Fitting a helical minibinder to an enterococcal PRD protein

A binder for this site has to cover exposed aromatic and aliphatic side chains while accommodating the acids and bases scattered among them. The target is a PRD domain-containing protein from an unclassified Enterococcus, possibly just one domain of it. Every structure and binding outcome here is computed, with nothing measured.

Target sequence: MQKQLKKVEMNPSNIQSDRMKATMIERLVTLYEKKYLLHRSDILKRELCAYTYYKADNHFQFPEPYLKTIRLLFNEEYLFTKEAFAEINLISECSLANHDFLRLLETVLRTNWQYSNQPENILSFIELIHSLLEIISCRLKVSTQFFESSRTSFLHHIKFLALKIQQKEIDYSTSDNDLYFFLEENHREAFSIAENIRKFITETYDFDLSNNDITYLVLHLIKSLGALTV

Starting binder sequence: MLKELLKDIEKYEKLLNRLYKIFDKINRRSFNDDNEELKKNTRSVIEALEKKYMRRMFEYLLYEMKDDKDEGDDEDEDEEDFLEEIEEE

Structure prediction before any mutation:
Amino acid sequence: MQKQLKKVEMNPSNIQSDRMKATMIERLVTLYEKKYLLHRSDILKRELCAYTYYKADNHFQFPEPYLKTIRLLFNEEYLFTKEAFAEINLISECSLANHDFLRLLETVLRTNWQYSNQPENILSFIELIHSLLEIISCRLKVSTQFFESSRTSFLHHIKFLALKIQQKEIDYSTSDNDLYFFLEENHREAFSIAENIRKFITETYDFDLSNNDITYLVLHLIKSLGALTV
Amino acid sequence: MLKELLKDIEKYEKLLNRLYKIFDKINRRSFNDDNEELKKNTRSVIEALEKKYMRRMFEYLLYEMKDDKDEGDDEDEDEEDFLEEIEEE
Repeated sequence: MQKQLKKVEMNPSNIQSDRMKATMIERLVTLYEKKYLLHRSDILKRELCAYTYYKADNHFQFPEPYLKTIRLLFNEEYLFTKEAFAEINLISECSLANHDFLRLLETVLRTNWQYSNQPENILSFIELIHSLLEIISCRLKVSTQFFESSRTSFLHHIKFLALKIQQKEIDYSTSDNDLYFFLEENHREAFSIAENIRKFITETYDFDLSNNDITYLVLHLIKSLGALTV
Repeated sequence: MLKELLKDIEKYEKLLNRLYKIFDKINRRSFNDDNEELKKNTRSVIEALEKKYMRRMFEYLLYEMKDDKDEGDDEDEDEEDFLEEIEEE
């Protein structure tokens, strides 16, 4: 078998290994943008290079209970990470462990999370939503699968609400309290769940949800429980 | 009237879902003044549509409550049933 001298001016296996890693990184960036339709390739490429060529000394891991929440909120990022980790593990000289997967996942999740320029904001965002979903699932006596069904609108609203809380965005708009009081009187179970969330957010995040926030959350809860036909 | 109400609710829900996805993408972009203005404007549009959605949902819930009370009655029939309902109060 003849060597292709035109394409290779180097002989060491280290150079071929580096070229394999560089080719893989370009493929992963393409996968991220084209298959998973995720934003931001410049930062991703830099972070994947750092992950592949250099091992971080610190062990950052999302707490195990948060993995279910990450799969719900950032499913495309989670799936990309699984595929990327498998490819990286194939060309690694060492077997990569579960903490390496979680570190890559954290890296991918941070790639375009620039809301407040603080590194911890993605973890606190996930923690907030995890807490909201736990309050709801505990009160409704449902598993995480409840949120994995066709409840995309509910999850979108939970994400939007969490961003509002994290950013301390106060709603000064006039509220139509007639619906709020109607729900309090006529949908007490769902309303009670929303009031548990209000209390939790006030006590933990020092933020007061408006009556509009509560009203809209109750409507989503009622719809998710199958009480509304739409 | 109910058909138009349900049509509006579906319309607002679809618009809100698209806007929530757009807002999520905007929130993942790099921090800068242009992106912050875009977030603020998108949030304002979402909140305005949420209010419209809530108003139409309220009208629906009120309609459903009235329809449930009338569902068992024939029109202009059975005054005894009406009197029994009143007396049970």

The binder meets the target with two helices and the loop between them. Each round edits the incumbent, the best design so far, and is compared with it. Residues numbered above 100 belong to the target; lower ones are the binder's unless stated otherwise.

Round 1, K21E + N27D + R43Y + K51S, is predicted to diminish binding sharply. On the second helix, Tyr43 keeps arginine's contact with the target's Phe160 but loses its hydrogen bond to Gln167, and Ser51 loses lysine's bond to Ser173. On the first, Asp27 only grazes Leu163, plausibly because a charge suits that greasy neighbor poorly.

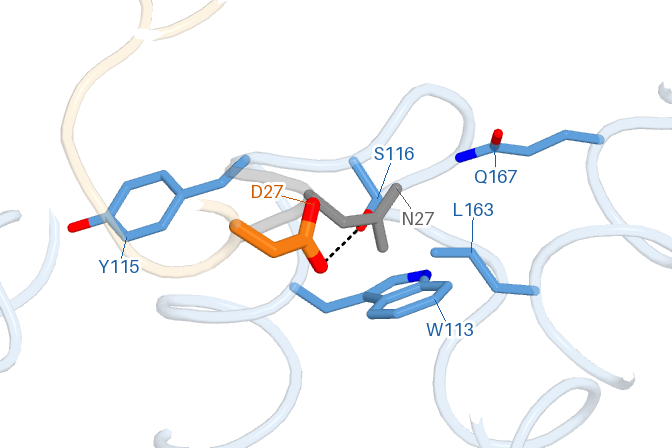
N27D near the target's Trp113, Tyr115 and Leu163, with the old side chain gray, the new one orange and target residues blue. Throughout, dashed lines are the polar contacts of just the one model drawn; the text follows the consensus of the predictions, so the two can differ.

With K21E + D24W + S30L + M54F in round 2, predicted affinity decreases steeply. No reliable pose emerges, so only the old contacts offer clues. Tryptophan cannot reproduce Asp24's salt bridge to the target's Lys159, and a rigid ring may not fit where flexible Met54 nestles among Leu179, Tyr216 and Leu219.

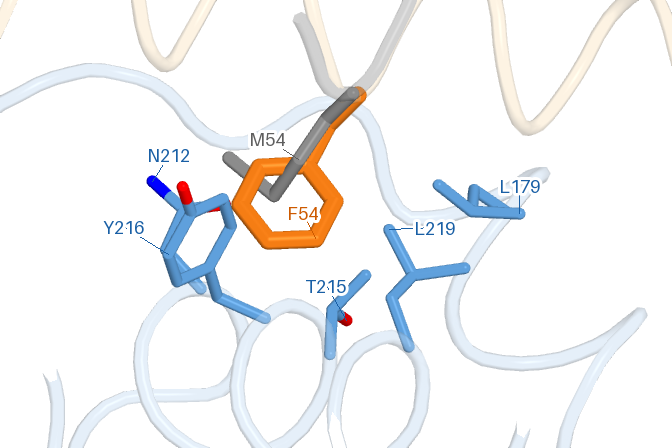
M54F laid onto the earlier pose, beside the target's Leu179, Tyr216 and Leu219.

Round 3 brings R28Q + F31L + F58W + L61Y, and the predicted effect is strongly negative. Gln28 gives up arginine's salt bridge to the target's Glu77, and Leu31, in the loop, loses contact with Asn117. The larger rings at 58 and 61 still lie against Phe182, but Met54 leaves Leu219, perhaps displaced by their bulk.

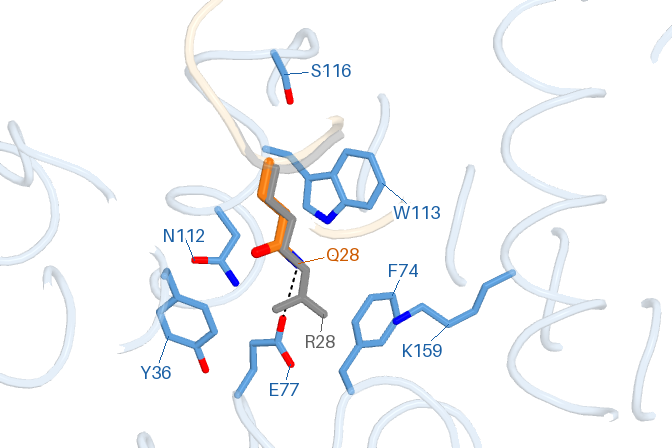
R28Q near the target's Phe74, Glu77 and Asn112.

In round 4, E13K + R28H is predicted to be very damaging. The complex cannot be modelled confidently, but both edits replace salt-bridging residues on the first helix. Lys13 would face the target's Lys223 with a like charge, and short, mostly neutral histidine is a poor substitute opposite the target's Glu77.

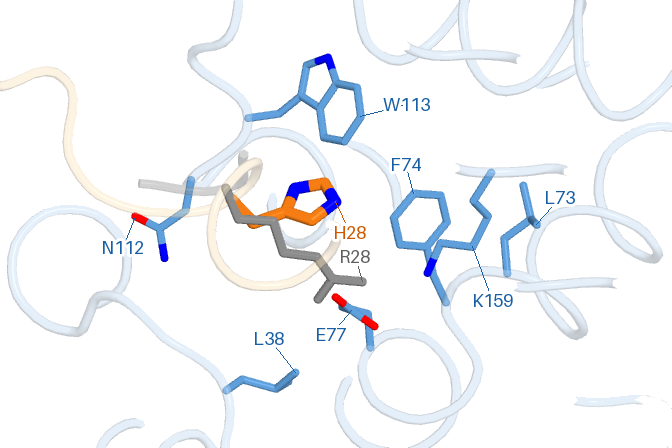
R28H laid onto the earlier pose, near the target's Glu77 and Trp113.

The round 5 variant, K39M + L61W, is predicted to bind much more weakly. Met39 settles against the target's Tyr115, and Trp61 extends beyond Phe182 to Leu183, Leu219 and Ile222. Elsewhere, Asn27 loses Leu163 and Arg43 loses Glu169. With so much new packing, the contacts do not readily explain the drop.

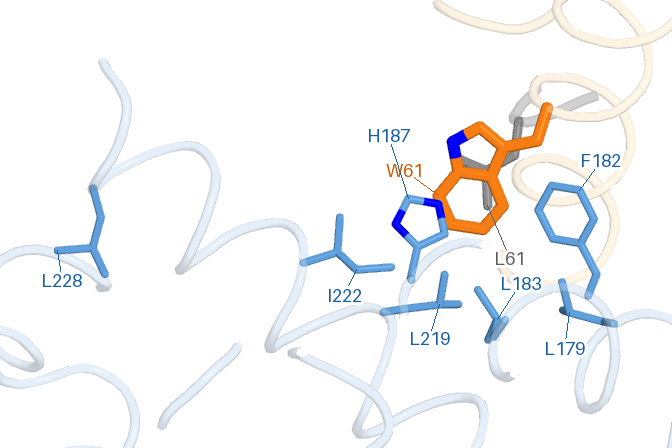
L61W among the target's Phe182, Leu183, Leu219 and Ile222.

E50N + M54R + F58R + L61Y, in round 6, greatly decreases predicted affinity. No dependable pose results. Met54 and Phe58 both cover the target's Leu179 in the incumbent, so arginines here would probably bury charge against a nonpolar surface.

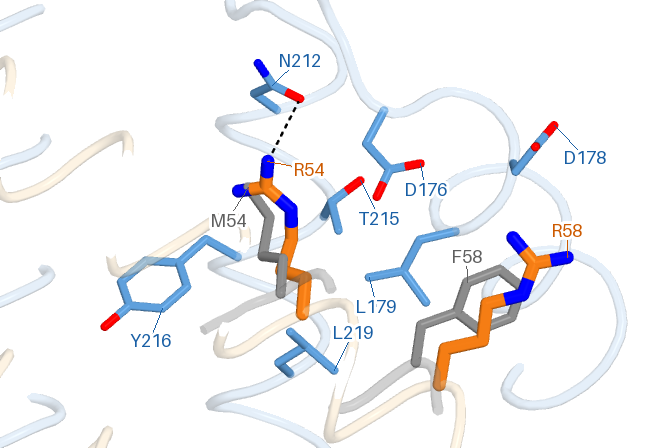
M54R and F58R with the target's Asp178, Leu179 and Tyr216.

Round 7, R28L + F31L + E47M + M65K, is predicted to diminish binding. Met47 removes an acid near the target's Asp171, and Lys65 adds a hydrogen bond to Asn186. These apparent gains may not cover the losses: Leu28 touches Trp113 but cannot pair with the target's Glu77, and Leu31 has no stable partner.

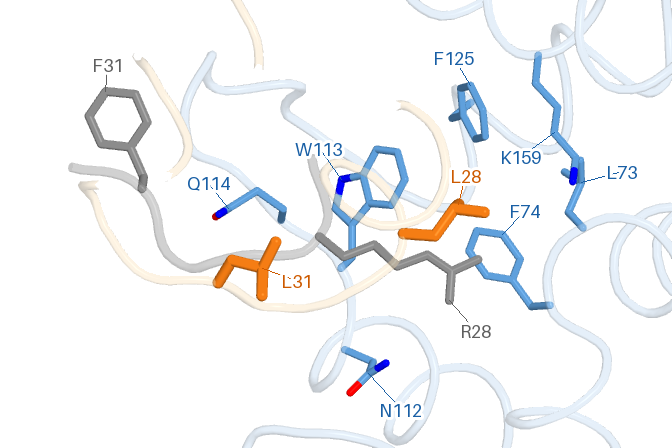
R28L and F31L near the target's Phe74, Trp113 and Gln114.

For K39R + R43H + L61V + L62F in round 8, the predicted effect is heavily negative. His43 keeps the target's Phe160 but loses Gln167 and Glu169, while the smaller Val61 trades Phe182 for His187. The binder shifts as a whole, making blame hard to assign.

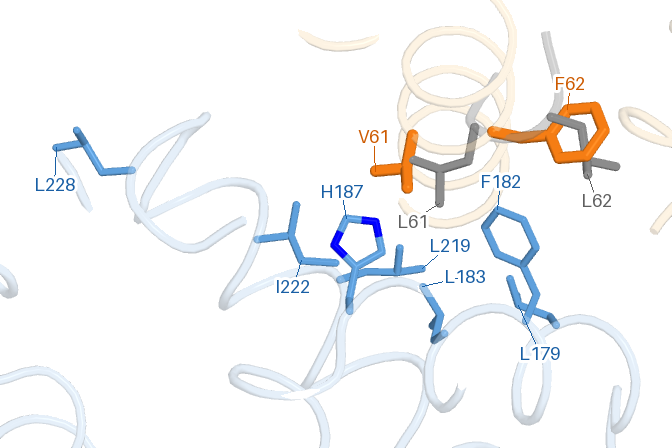
L61V and L62F near the target's Phe182, Leu183 and His187.

Round 9's E13W + N27L + E36V + K39F is predicted to bind far more weakly. Leu27 adds packing on the target's Trp113 and a backbone hydrogen bond to Gln114, while Val36 and Phe39 find no lasting partner. Trp13 lies against Lys223 without the salt bridge, a possible source of the loss.

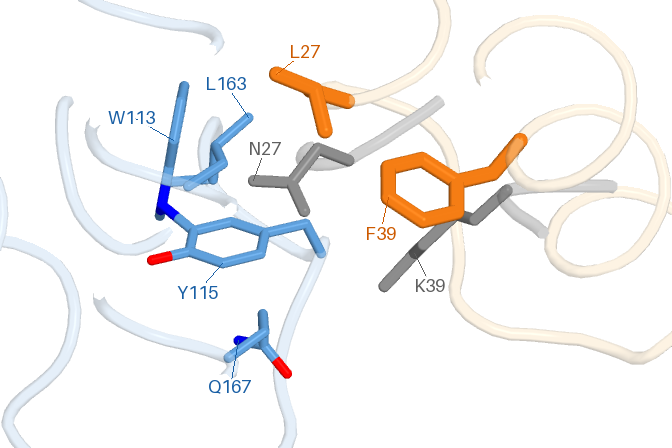
N27L and K39F near the target's Trp113, Tyr115 and Leu163.

In round 10, E13L + F31M + E36L + F58R sends predicted affinity steeply down. Leu13 also forfeits the bridge to the target's Lys223, and Met31 loses Asn117. Arg58 forms a salt bridge with Asp176 but abandons Phe182, suggesting that an exposed ion pair is poor compensation for aromatic packing.

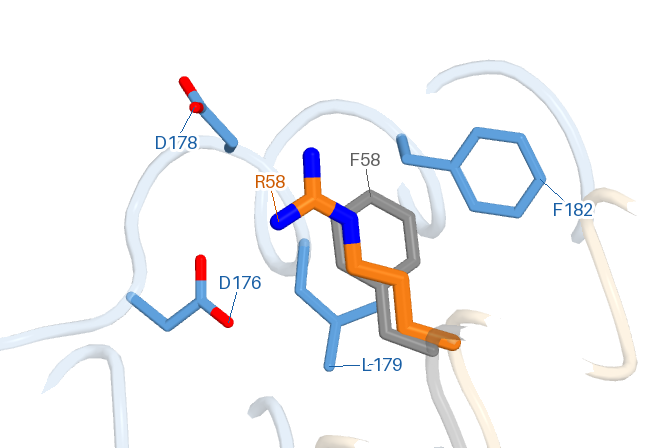
F58R near the target's Asp176, Leu179 and Phe182.

N17D + Y20G + N27D + F31L, in round 11, is predicted to be damaging. Glycine removes the ring that covers the target's His156, His157 and Phe160, and it generally destabilizes helices too. Asp17 loses the hydrogen bond to Ser153, and Asp27 makes no sustained contact.

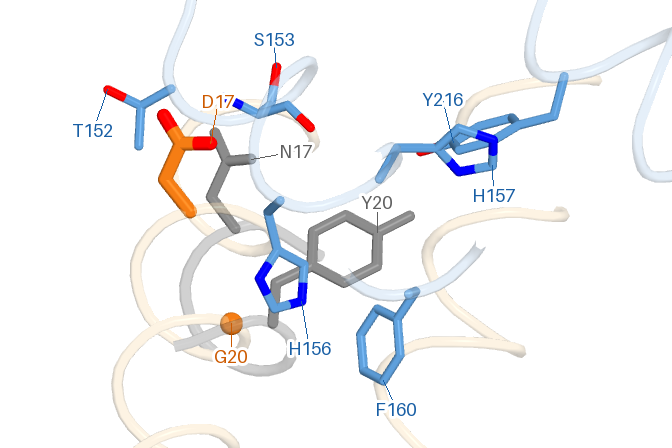
Y20G and N17D near the target's Ser153, His156 and Phe160.

With R28M + I46L in round 12, predicted affinity decreases. Leu46 touches the target's Phe160 just as isoleucine does. Met28 packs against the target's Phe74 and Trp113 but cannot bridge to its Glu77. Every replacement of Arg28 has accompanied a decline, which suggests the charge matters, though none is tested alone.

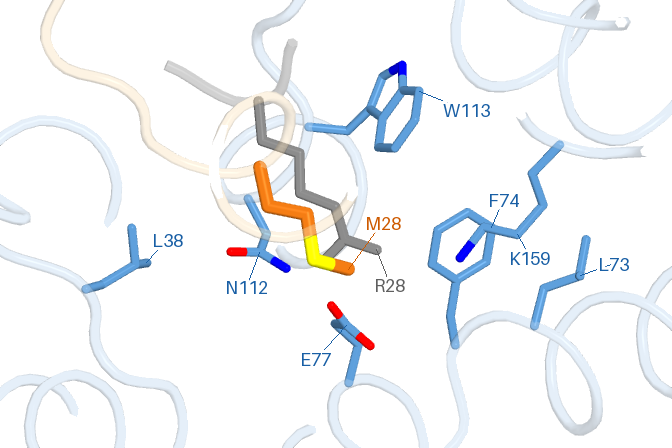
R28M near the target's Phe74, Glu77 and Trp113.

Round 13, L6V + N27L + K39R + Y53H, is predicted to boost binding. Val6 picks up the target's Val230, Leu27 sits against Trp113 and Leu163, Arg39 rests on Tyr115, and His53 adds a hydrogen bond to Tyr216. Leu61 also gains Ile222 and Leu228, although Tyr20 loses its hydrogen bonds. Better coverage of nonpolar surface may be the reason, but N27L and K39R each appeared in a losing variant, and no edit can claim the credit alone. All four carry forward in the new incumbent.

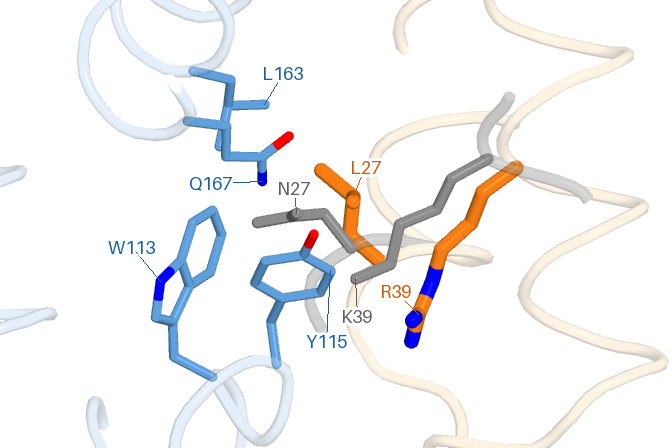
N27L and K39R near the target's Trp113, Tyr115 and Leu163.

In round 14, L16M + L27Y + H53N + M57F is predicted to be severely damaging. The model offers no trustworthy pose. Rings might crowd the places where Leu27 meets the target's Trp113 and Met57 meets Leu219, while Asn53 lacks the ring that lay against Tyr216.

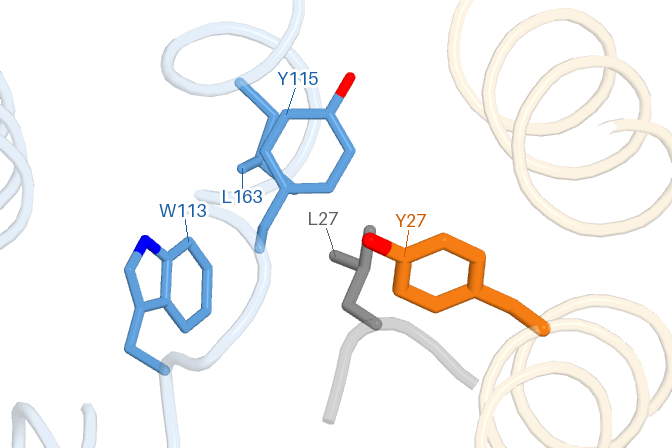
L27Y laid onto the earlier pose, beside the target's Trp113, Tyr115 and Leu163.

Round 15 tries I9Y + N17K + D24E + E50D, with a large negative predicted effect. The pose is again uncertain. Both acid swaps preserve charge but alter reach, at 24 toward the target's Lys159 and at 50 toward Phe160 and Tyr216. Tyr9 and Lys17 also put longer side chains where Val230 and Ser153 were contacted.

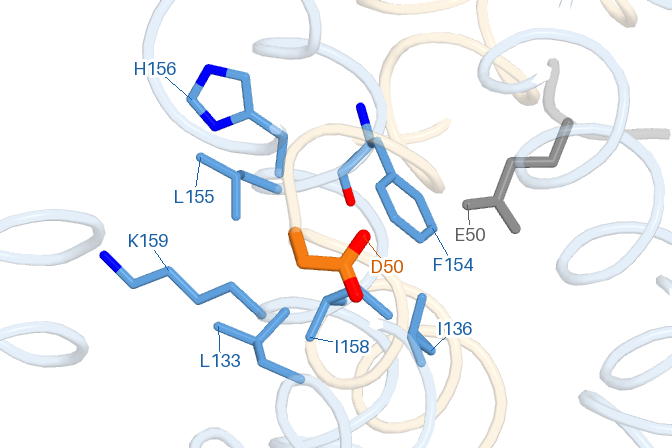
E50D laid onto the earlier pose, with the target's Phe154, His156 and Lys159.

The round 16 variant, S30D + E50Q, is predicted to bind more tightly. In the loop, Ser30 only brushes the target's Arg40, and Asp30 has no regular partner. Gln50 packs on Phe160 and Tyr216 just as glutamate does, so these contacts do not explain the gain. A neutral side chain of the same length may be cheaper to bury between rings. Both edits are kept.

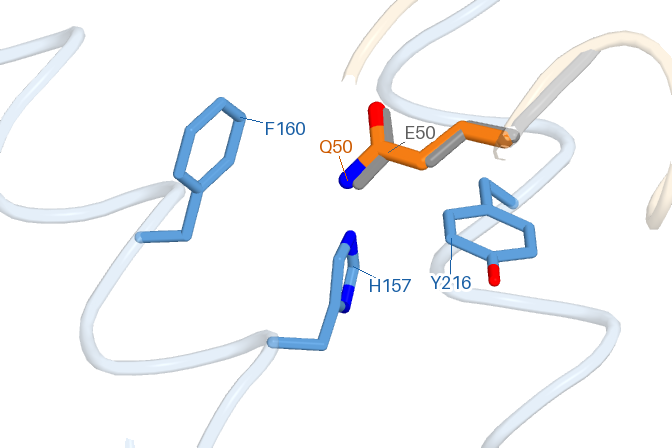
E50Q beside the target's His157, Phe160 and Tyr216.

This design, L6V + N27L + S30D + K39R + E50Q + Y53H relative to the start, is the best overall and has a confidently predicted interface.

Final binder sequence: MLKELVKDIEKYEKLLNRLYKIFDKILRRDFNDDNEELRKNTRSVIEALQKKHMRRMFEYLLYEMKDDKDEGDDEDEDEEDFLEEIEEE

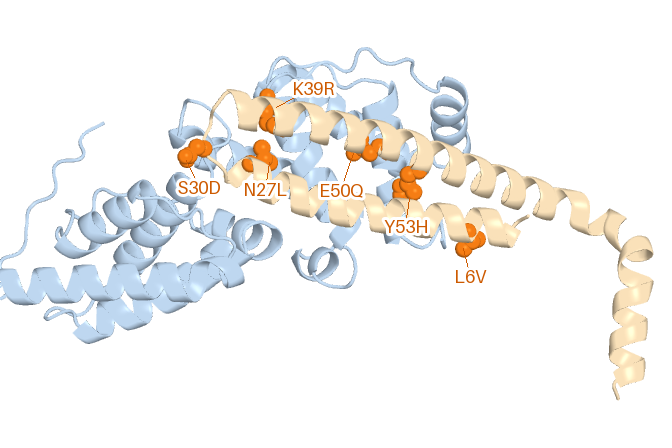
The final complex, with the target pale blue, the binder pale orange and side chains that differ from the start as orange spheres.

The predictions favor a nonpolar center held by specific polar contacts, with the caveat that every edit was tested in company. The binder's Tyr20, Phe23 and Ile46 cover the target's Phe160, Leu27 meets Trp113 and Leu163, and Phe31 reaches Asn117. Near Tyr216, the preferred design has neutral Gln50 and hydrogen-bonding His53. Flexible methionines at 54 and 57 cover Leu219, while Phe58 and Leu61 cover Phe182.

Around that center, the predictions favor keeping the binder's Glu13, Asp24 and Arg28 paired with the target's Lys223, Lys159 and Glu77, and Arg43 within reach of Gln167. They disfavor variants that trade those pairs for greasy contacts, place charge at 27, 54 or 58, strip the rings from 20 or 31, or put bulkier aromatics at 54, 57, 58 or 61.